# Reading mutations in a minibinder against peptidase M15

The starting design is a helical minibinder of 64 residues, modelled against peptidase M15 from Paraferrimonas. The target sequence may represent just one domain of the protein.

Target sequence: MLTAKQLLGLDNSHLQRQGDLLLEGNALASLNRMQQRALADGIRLTVASAHRSFDSQLAIWNAKANGQRVLRDKQHQPIDYDSLSKSQLVDAILIWSALPGASRHHWGTDVDLFDSSAIARSELQMVAGEYQQGGPCFPLSEWLQQNAADFGFYRPYRSQSNGVQPEPWHYSYAPIATQCLNGCDLSALNKVIKDANITLQDEVLAKLEHIRKHYVLQVDQPPW

Starting binder sequence: MNLSEIKKHMTPEDRARLIRILLRANDERQDRYFKILAAAVEAGKGTPEAMSALLDAFEEEFNQ

Predicted complex (target, then binder):
Amino acid sequence: MLTAKQLLGLDNSHLQRQGDLLLEGNALASLNRMQQRALADGIRLTVASAHRSFDSQLAIWNAKANGQRVLRDKQHQPIDYDSLSKSQLVDAILIWSALPGASRHHWGTDVDLFDSSAIARSELQMVAGEYQQGGPCFPLSEWLQQNAADFGFYRPYRSQSNGVQPEPWHYSYAPIATQCLNGCDLSALNKVIKDANITLQDEVLAKLEHIRKHYVLQVDQPPW
Amino acid sequence: MNLSEIKKHMTPEDRARLIRILLRANDERQDRYFKILAAAVEAGKGTPEAMSALLDAFEEEFNQ
């Protein structure tokens, strides 16, 4: 079981480093085996993002909340930042970005994947079209659907239900991640948000129970 | 500074170009382009012509 600080992305002392990757040790070992199997099948399965600290997620949140990045709606189309109330802006960010402290990437169990033989990382937009038929990562997406479970990985964001939208790039190491989900504590999240220099703090705190219920806890389970 | 303020220094056509450029760019490129545009505006160098030239340069990077 991870500590409260580790779950919130405030302490990464339990994670194992491999080059630029920082991941939970069992997840990392299984990822390495999955990459080898994928390579044998002609797929260069490559990590675009892995562990993310609280501060890294906060920087992403603040860039979006401050209007410094383009926001995307559920169809990956740009949102008119100026048309949004502060409350609507919180909702718009949450479509594709976790609240700091509540990201699955904090746990070291979750990775964003692409096929580096099919598209350069510099060109990767991380949108569903890249993983659908006709997109450069479609062979990877099909491969992952057939094979990821053998390595304990699954997609936590498959449903178009309320909350986080489907992310075909995002895979999670179930044996550890399912334990981490049970440790998401509302009181701990409230405290870390109150103490953070986070844009839209009042709006986030006002909606925090809703955010936890619909963007953290409402997630697809491993299909096995 | 934010993209809304930056866009005030652009023609309507260049505002649309900016969005297309940012949508093609990964996060690191978006951050870099934002900083470049913001710096030009903050330095008082954000004429519509200068902004258009910066967008030309950003578009050229996709041909590299």

The binder sits against a target loop running from Gly67 to Val70. At its N-terminus, Asn2 and Leu3 lie along that loop, while Ser4 hydrogen bonds to target Asp82. From helix 2, binder Ile19 and Leu23 rest against target Pro78, and Leu22 meets target Val70. In the turn that follows, binder Asn26 hydrogen bonds to the backbone of target Ser122. Helix 3 supplies salt bridges, from Asp27 and Asp31 to target Arg69 and from Arg29 to target Glu123, and places Phe34 against target Gln68.

All structures here are predicted, and the effect of each mutation is inferred from those models rather than measured. Each trial is built on and compared with the best design so far, called the baseline.

## Trial 1: N2Y/F62V

N2Y/F62V is predicted to reduce affinity. Binder Asn2 lies against target Gly67, whereas the larger tyrosine reaches target Asn66 and Thr199. Binder Leu3 shifts its backbone hydrogen bond from Gly67 to Asn66 and loses its packing with target Gln68 and Arg69. In helix 4, binder Phe62 only grazes target Glu123, and valine makes no lasting contact.

The variant gains a salt bridge from binder Lys7 to target Asp82 and packing between binder Gln30 and target Val70, yet still fares worse. Either the bulkier N-terminus or a loss of the binder's own packing at position 62 could be responsible. The starting design remains the baseline.

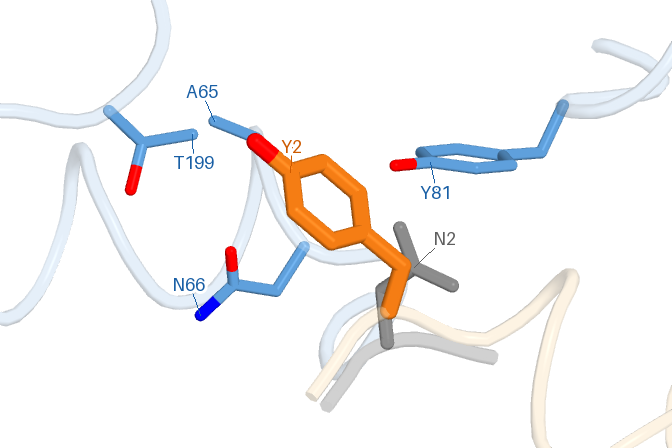
N2Y near target Ala65, Asn66, Tyr81 and Thr199, with the old binder laid onto the new pose; in close-ups the old side chain is gray, the new one orange and target residues blue. Here and below, any dashes link polar atoms that lie close in one sampled model; the discussion ignores those that don't recur across predictions.

## Trial 2: E61D

For the E61D variant, predicted affinity holds steady. Binder position 61 is in helix 4, and neither acid makes a consistent contact with the target. Shortening the side chain while keeping its charge probably changes little there. A new hydrogen bond from binder Arg29 to the backbone of target Ser122 brings no clear benefit, and the mutation is not kept.

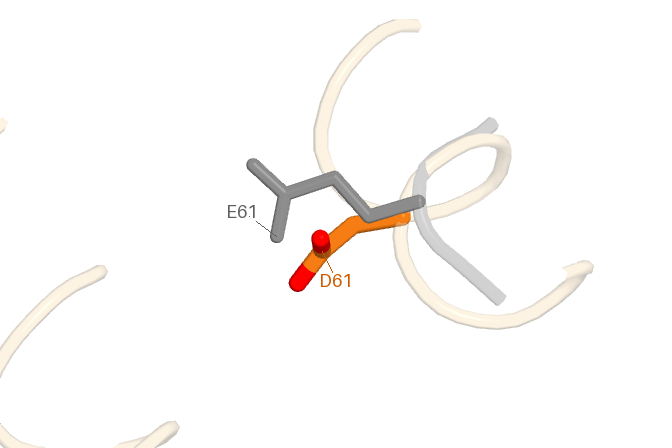
E61D, with no target residue close enough to be drawn.

## Trial 3: L22E

With L22E, modelled binding worsens sharply. Binder Leu22, in helix 2, makes a hydrophobic contact with target Val70. The glutamate variant cannot be placed reliably on the target, so there are no new contacts to interpret. A plausible cause is the cost of moving a carboxylate out of water and next to a valine, which offers it no polar partner. Leu22 stays.

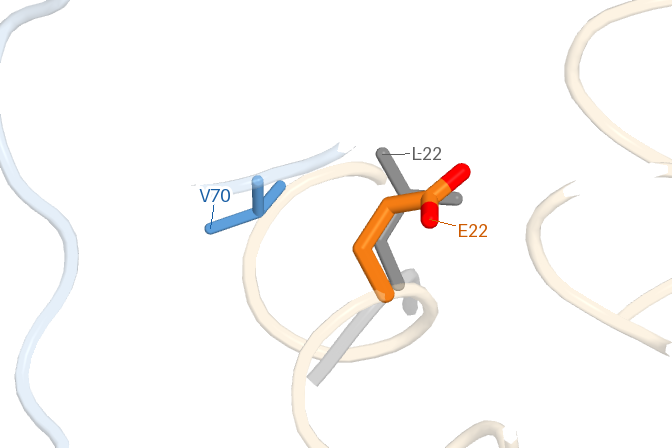
L22E beside target Val70.

## Trial 4: N26D

N26D comes out level in predicted affinity. Binder Asn26 hydrogen bonds to the backbone of target Ser122. Aspartate has nearly the same shape but lacks the amide donor, and it only brushes that serine. The salt bridge from binder Arg29 to target Glu123 also disappears. Since the outcome hardly moves, these contacts seem dispensable in this design. The baseline is unchanged.

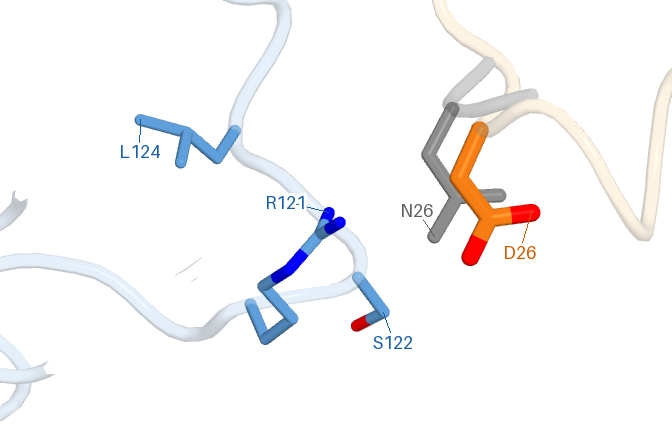
N26D near target Arg121, Ser122 and Leu124.

## Trial 5: A40Q

Given A40Q, the binder is expected to bind about as well as before. Binder position 40 lies along helix 3, beyond the stretch that meets the target, and neither residue holds a contact with it. Glutamine also suits a helix, which may be why the extra length is tolerated. The mutation is not carried forward.

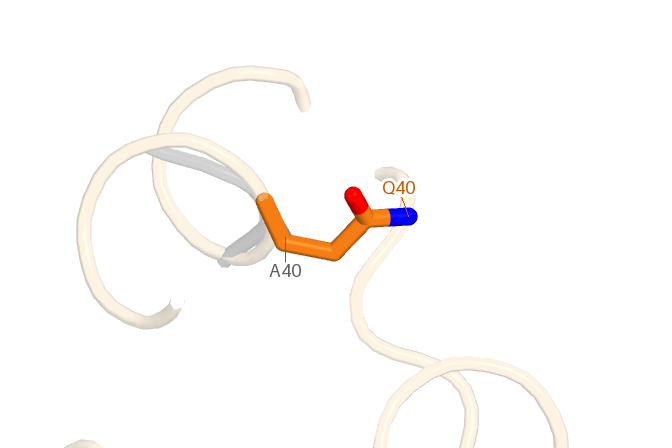
A40Q, with no target residue near enough to appear.

## Trial 6: L3A

L3A has little effect on computed binding. Binder Leu3, in helix 1, lies against target Gln68 and Arg69 and shares a backbone hydrogen bond with Gly67. Alanine rests against Gly67 and makes its backbone bond with Asn66.

Elsewhere, binder Lys7 pairs with target Asp82 and binder Gln30 meets target Val70. Meanwhile binder Asn2, Ile19 and Leu22 lose their packing with target Gly67, Pro78 and Val70, respectively. The gains and losses may roughly cancel, and a backbone bond does not require a large side chain. Leu3 is retained.

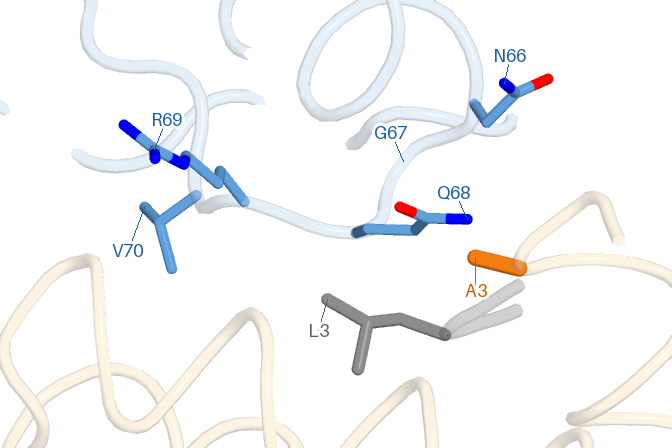
L3A alongside target Asn66, Gly67, Gln68, Arg69 and Val70.

## Trial 7: I6V/I19T

I6V/I19T is predicted to enhance affinity. Binder position 6, in helix 1, has no regular target contact as isoleucine or valine. In helix 2, binder Ile19 leans on target Pro78, a contact that the smaller, more polar threonine gives up.

The new contacts appear at the N-terminus. Binder Asn2 leaves target Gly67 for Asn66 and Tyr81, while binder Leu3 moves its backbone bond to Asn66 and releases Gln68. Trimming the two side chains may let the helices settle more comfortably, but the Asn66 bond also appears in trials 1 and 6 without an improvement, so it cannot be the whole explanation. Neither mutation can be credited alone, and both enter the new baseline.

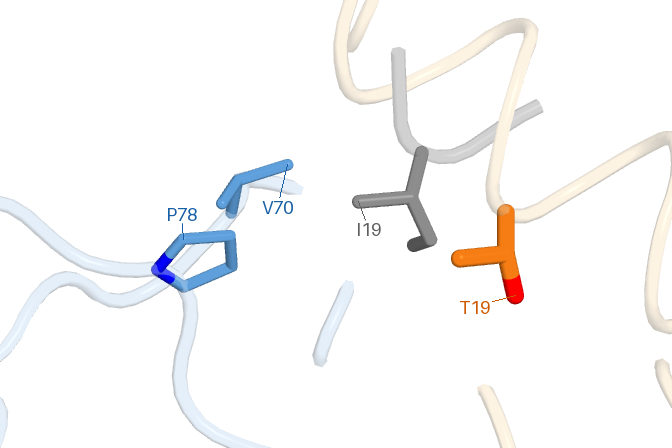
I19T near target Val70 and Pro78.

## Trial 8: L23K/F34M

For L23K/F34M, predicted affinity declines steeply. In the baseline, binder Leu23 nestles against target Val70 and Pro78 and has a backbone hydrogen bond involving target Gln125. Binder Phe34, in helix 3, lies against target Gln68.

The variant has no dependable docked structure. Lysine brings a charge to a nonpolar patch, and methionine replaces a flat, rigid ring with a flexible chain. Either could be damaging, and this pair does not tell them apart. Both are discarded.

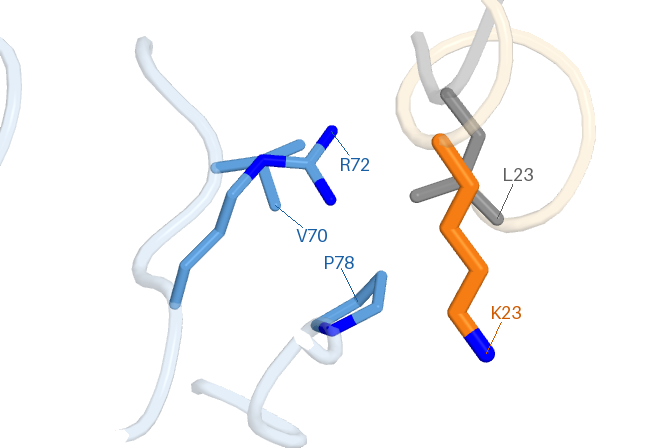
L23K near target Val70, Arg72 and Pro78.

## Trial 9: D31Q

With D31Q, modelled binding is much weaker. Binder Asp31, in helix 3, forms a salt bridge with target Arg69 and both hydrogen bonds to and sits against target Gln68. With glutamine, the binder's placement becomes uncertain. Glutamine can still hydrogen bond, but it is neutral and longer, which suggests that this spot depends on the charge of aspartate, its short reach, or both. Asp31 stays.

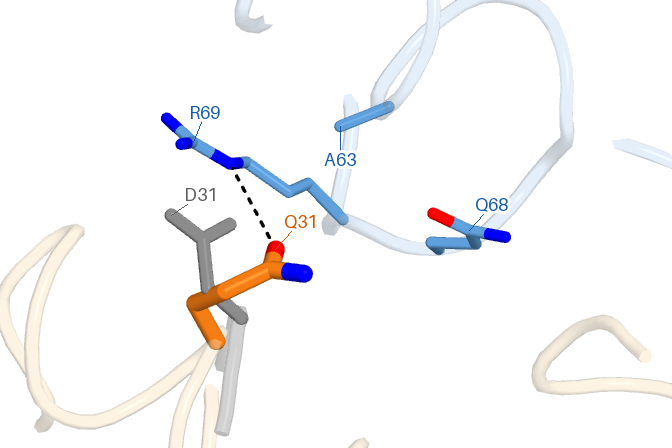
D31Q near target Ala63, Gln68 and Arg69.

## Trial 10: L22M

L22M moves predicted affinity up. In this baseline, binder Leu22 makes only glancing contact with target Val70. Methionine touches both Val70 and Gln68, also lightly, so the contacts explain little of the gain.

An unbranched, flexible side chain may fit the space better while keeping it nonpolar. That reading also agrees with the large predicted loss for glutamate in trial 3. L22M joins I6V/I19T in the baseline.

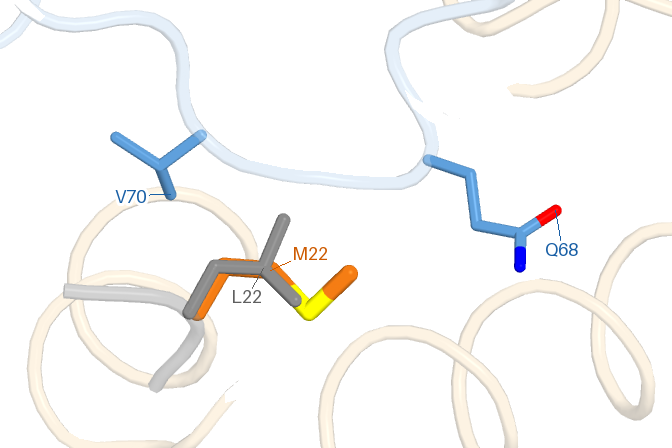
L22M beside target Gln68 and Val70.

## Trial 11: K7M

Given K7M, the binder is expected to bind far less well. In the current baseline, binder Lys7 reaches from helix 1 to form a salt bridge with target Asp82. Methionine is similarly long but uncharged, and it holds no contact with the target.

The N-terminus also slips, with binder Asn2 and the Leu3 backbone bond returning from target Asn66 to Gly67. The salt bridge therefore seems to help hold helix 1 in its present position. The baseline keeps Lys7.

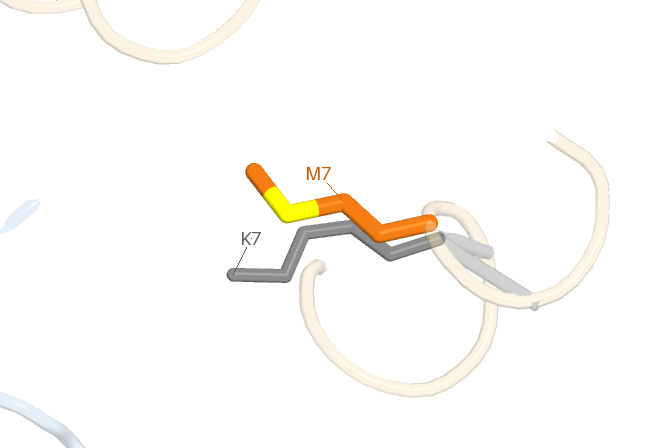
K7M, with the old binder laid onto the new pose and no target residue close enough to be drawn.

## Trial 12: L3Q/K7W

L3Q/K7W strongly impairs computed binding. At binder position 3, glutamine preserves what leucine does in this baseline: the backbone bond to target Asn66 and packing with Gly67 and Tyr81. At position 7, tryptophan merely skims target Asp82, and the salt bridge is gone.

The lost charge pair is the likelier cause, given that K7M alone has a similar effect, although a cost from L3Q cannot be excluded. Neither mutation is kept.

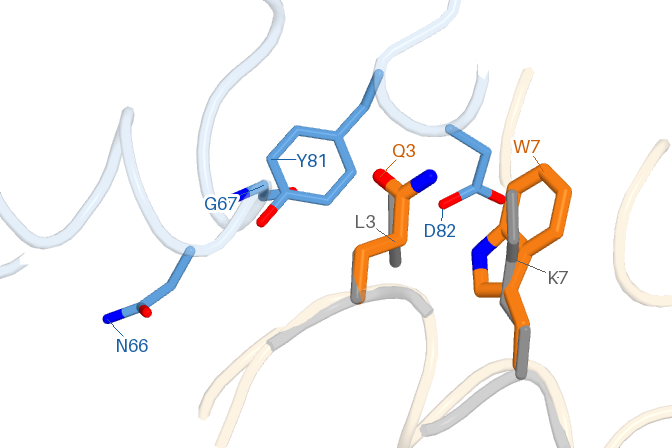
L3Q/K7W near target Asn66, Gly67, Tyr81 and Asp82.

## Trial 13: Q30L

Q30L is predicted to reduce affinity substantially. Binder Gln30, in helix 3, rests against target Val70 and hydrogen bonds to its backbone. Leucine cannot make that bond and only brushes target Gln68, Arg69 and Val70. Next door, binder Asp31 loses its hydrogen bond and packing with Gln68.

Binder Met22 now fits more closely against Val70, but that does not compensate. The lesson seems to be that a hydrophobic target residue can still call for a polar partner when its backbone is accessible. Gln30 stays.

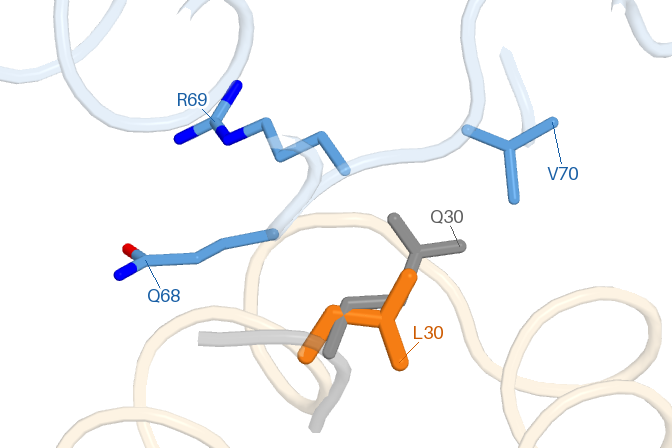
Q30L near target Gln68, Arg69 and Val70.

## Trial 14: N26L/D27E

For N26L/D27E, predicted affinity falls a long way. The baseline has binder Asn26 bonded to the backbone of target Ser122, and binder Asp27 lying against target Arg69 in a salt bridge. The variant yields no trustworthy binding pose.

Losing the Ser122 bond is tolerated in trial 4, so that loss alone is a weak explanation. Leucine may suit the turn less well than asparagine or aspartate, or glutamate may put its charge too far out for Arg69. These possibilities remain unresolved, and the baseline stands.

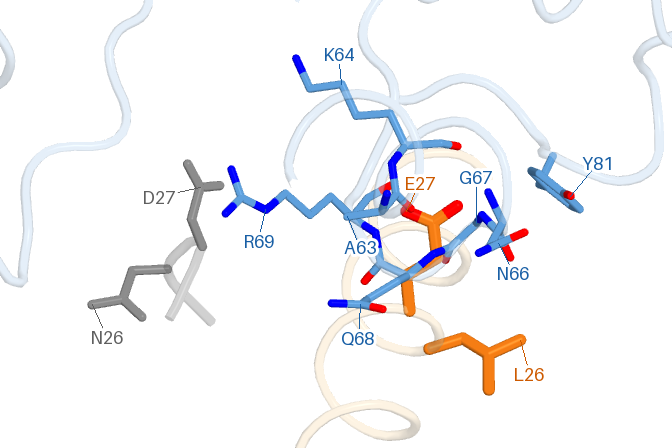
N26L/D27E laid onto the earlier design's pose, with target Ala63, Lys64, Asn66, Gly67, Gln68, Arg69 and Tyr81.

## Trial 15: D31T/N63K

With D31T/N63K, modelled binding worsens greatly. Threonine at binder position 31 hydrogen bonds to target Arg69, but it lacks aspartate's salt bridge and its contacts with Gln68. Binder position 63, in helix 4, stays clear of the target as either asparagine or lysine.

D31T is thus the stronger suspect, though it is not tested alone. Together with D31Q, it suggests that a neutral polar group is a poor substitute for this carboxylate. The pair is not adopted.

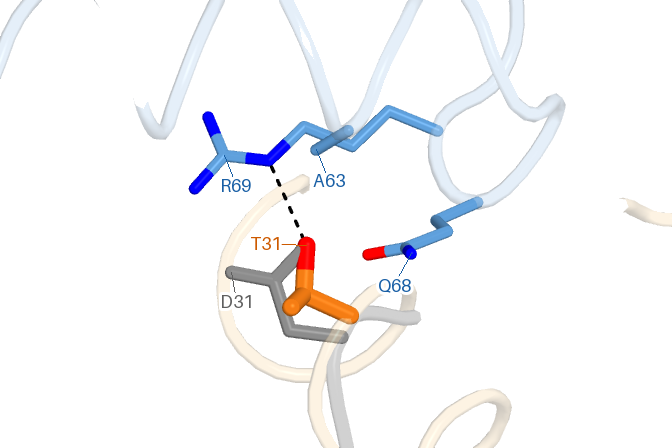
D31T near target Ala63, Gln68 and Arg69.

## The final design

The best design is I6V/I19T/L22M, from trial 10. It is predicted to bind far better than the start, and its interface is modelled with confidence. None of the three altered side chains makes a substantial target contact, so they may act by adjusting how the other residues sit.

Final binder sequence: MNLSEVKKHMTPEDRARLTRIMLRANDERQDRYFKILAAAVEAGKGTPEAMSALLDAFEEEFNQ

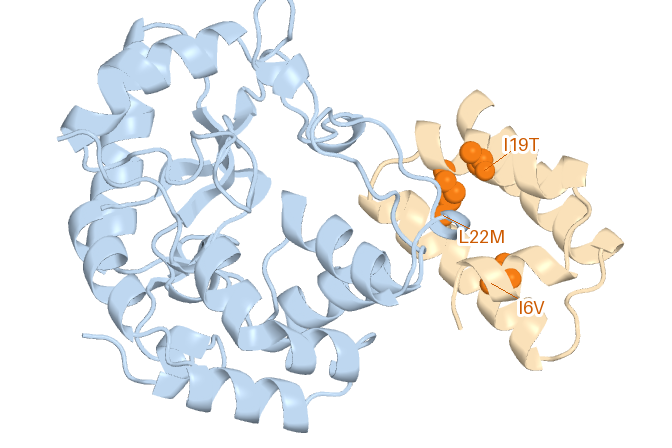
The final complex, with the target in pale blue, the binder in pale orange and the side chains that differ from the start as orange spheres.

## What this target wants from a binder

The predictions favor a close polar match to the target's Gln68–Val70 stretch. Binder Asp31 supplies a short acid for Arg69 and Gln68, and Gln30 supplies an amide for the Val70 backbone. In the final pose, they also favor a positive charge at binder position 7, opposite target Asp82. These positions have the clearest support, since a single mutation at each causes a large predicted loss.

Around them, the models favor a nonpolar side chain at binder position 22, with methionine ahead of leucine, and the smaller Val6 and Thr19 as a pair. Binder Leu23 against target Val70 and Pro78, Phe34 against Gln68, and Asp27 against Arg69 are sensible to preserve, though each is changed only alongside another mutation. Binder Asn2, Leu3 and Ser4 complete the interface near target Asn66, Tyr81 and Asp82. In the starting design, alanine at 3, aspartate at 26 or 61, and glutamine at 40 are each tolerated.

The predictions argue against an acid at binder position 22, against removing the charge at 7 or 31, and against trading the hydrogen bond at 30 for a hydrophobic side chain.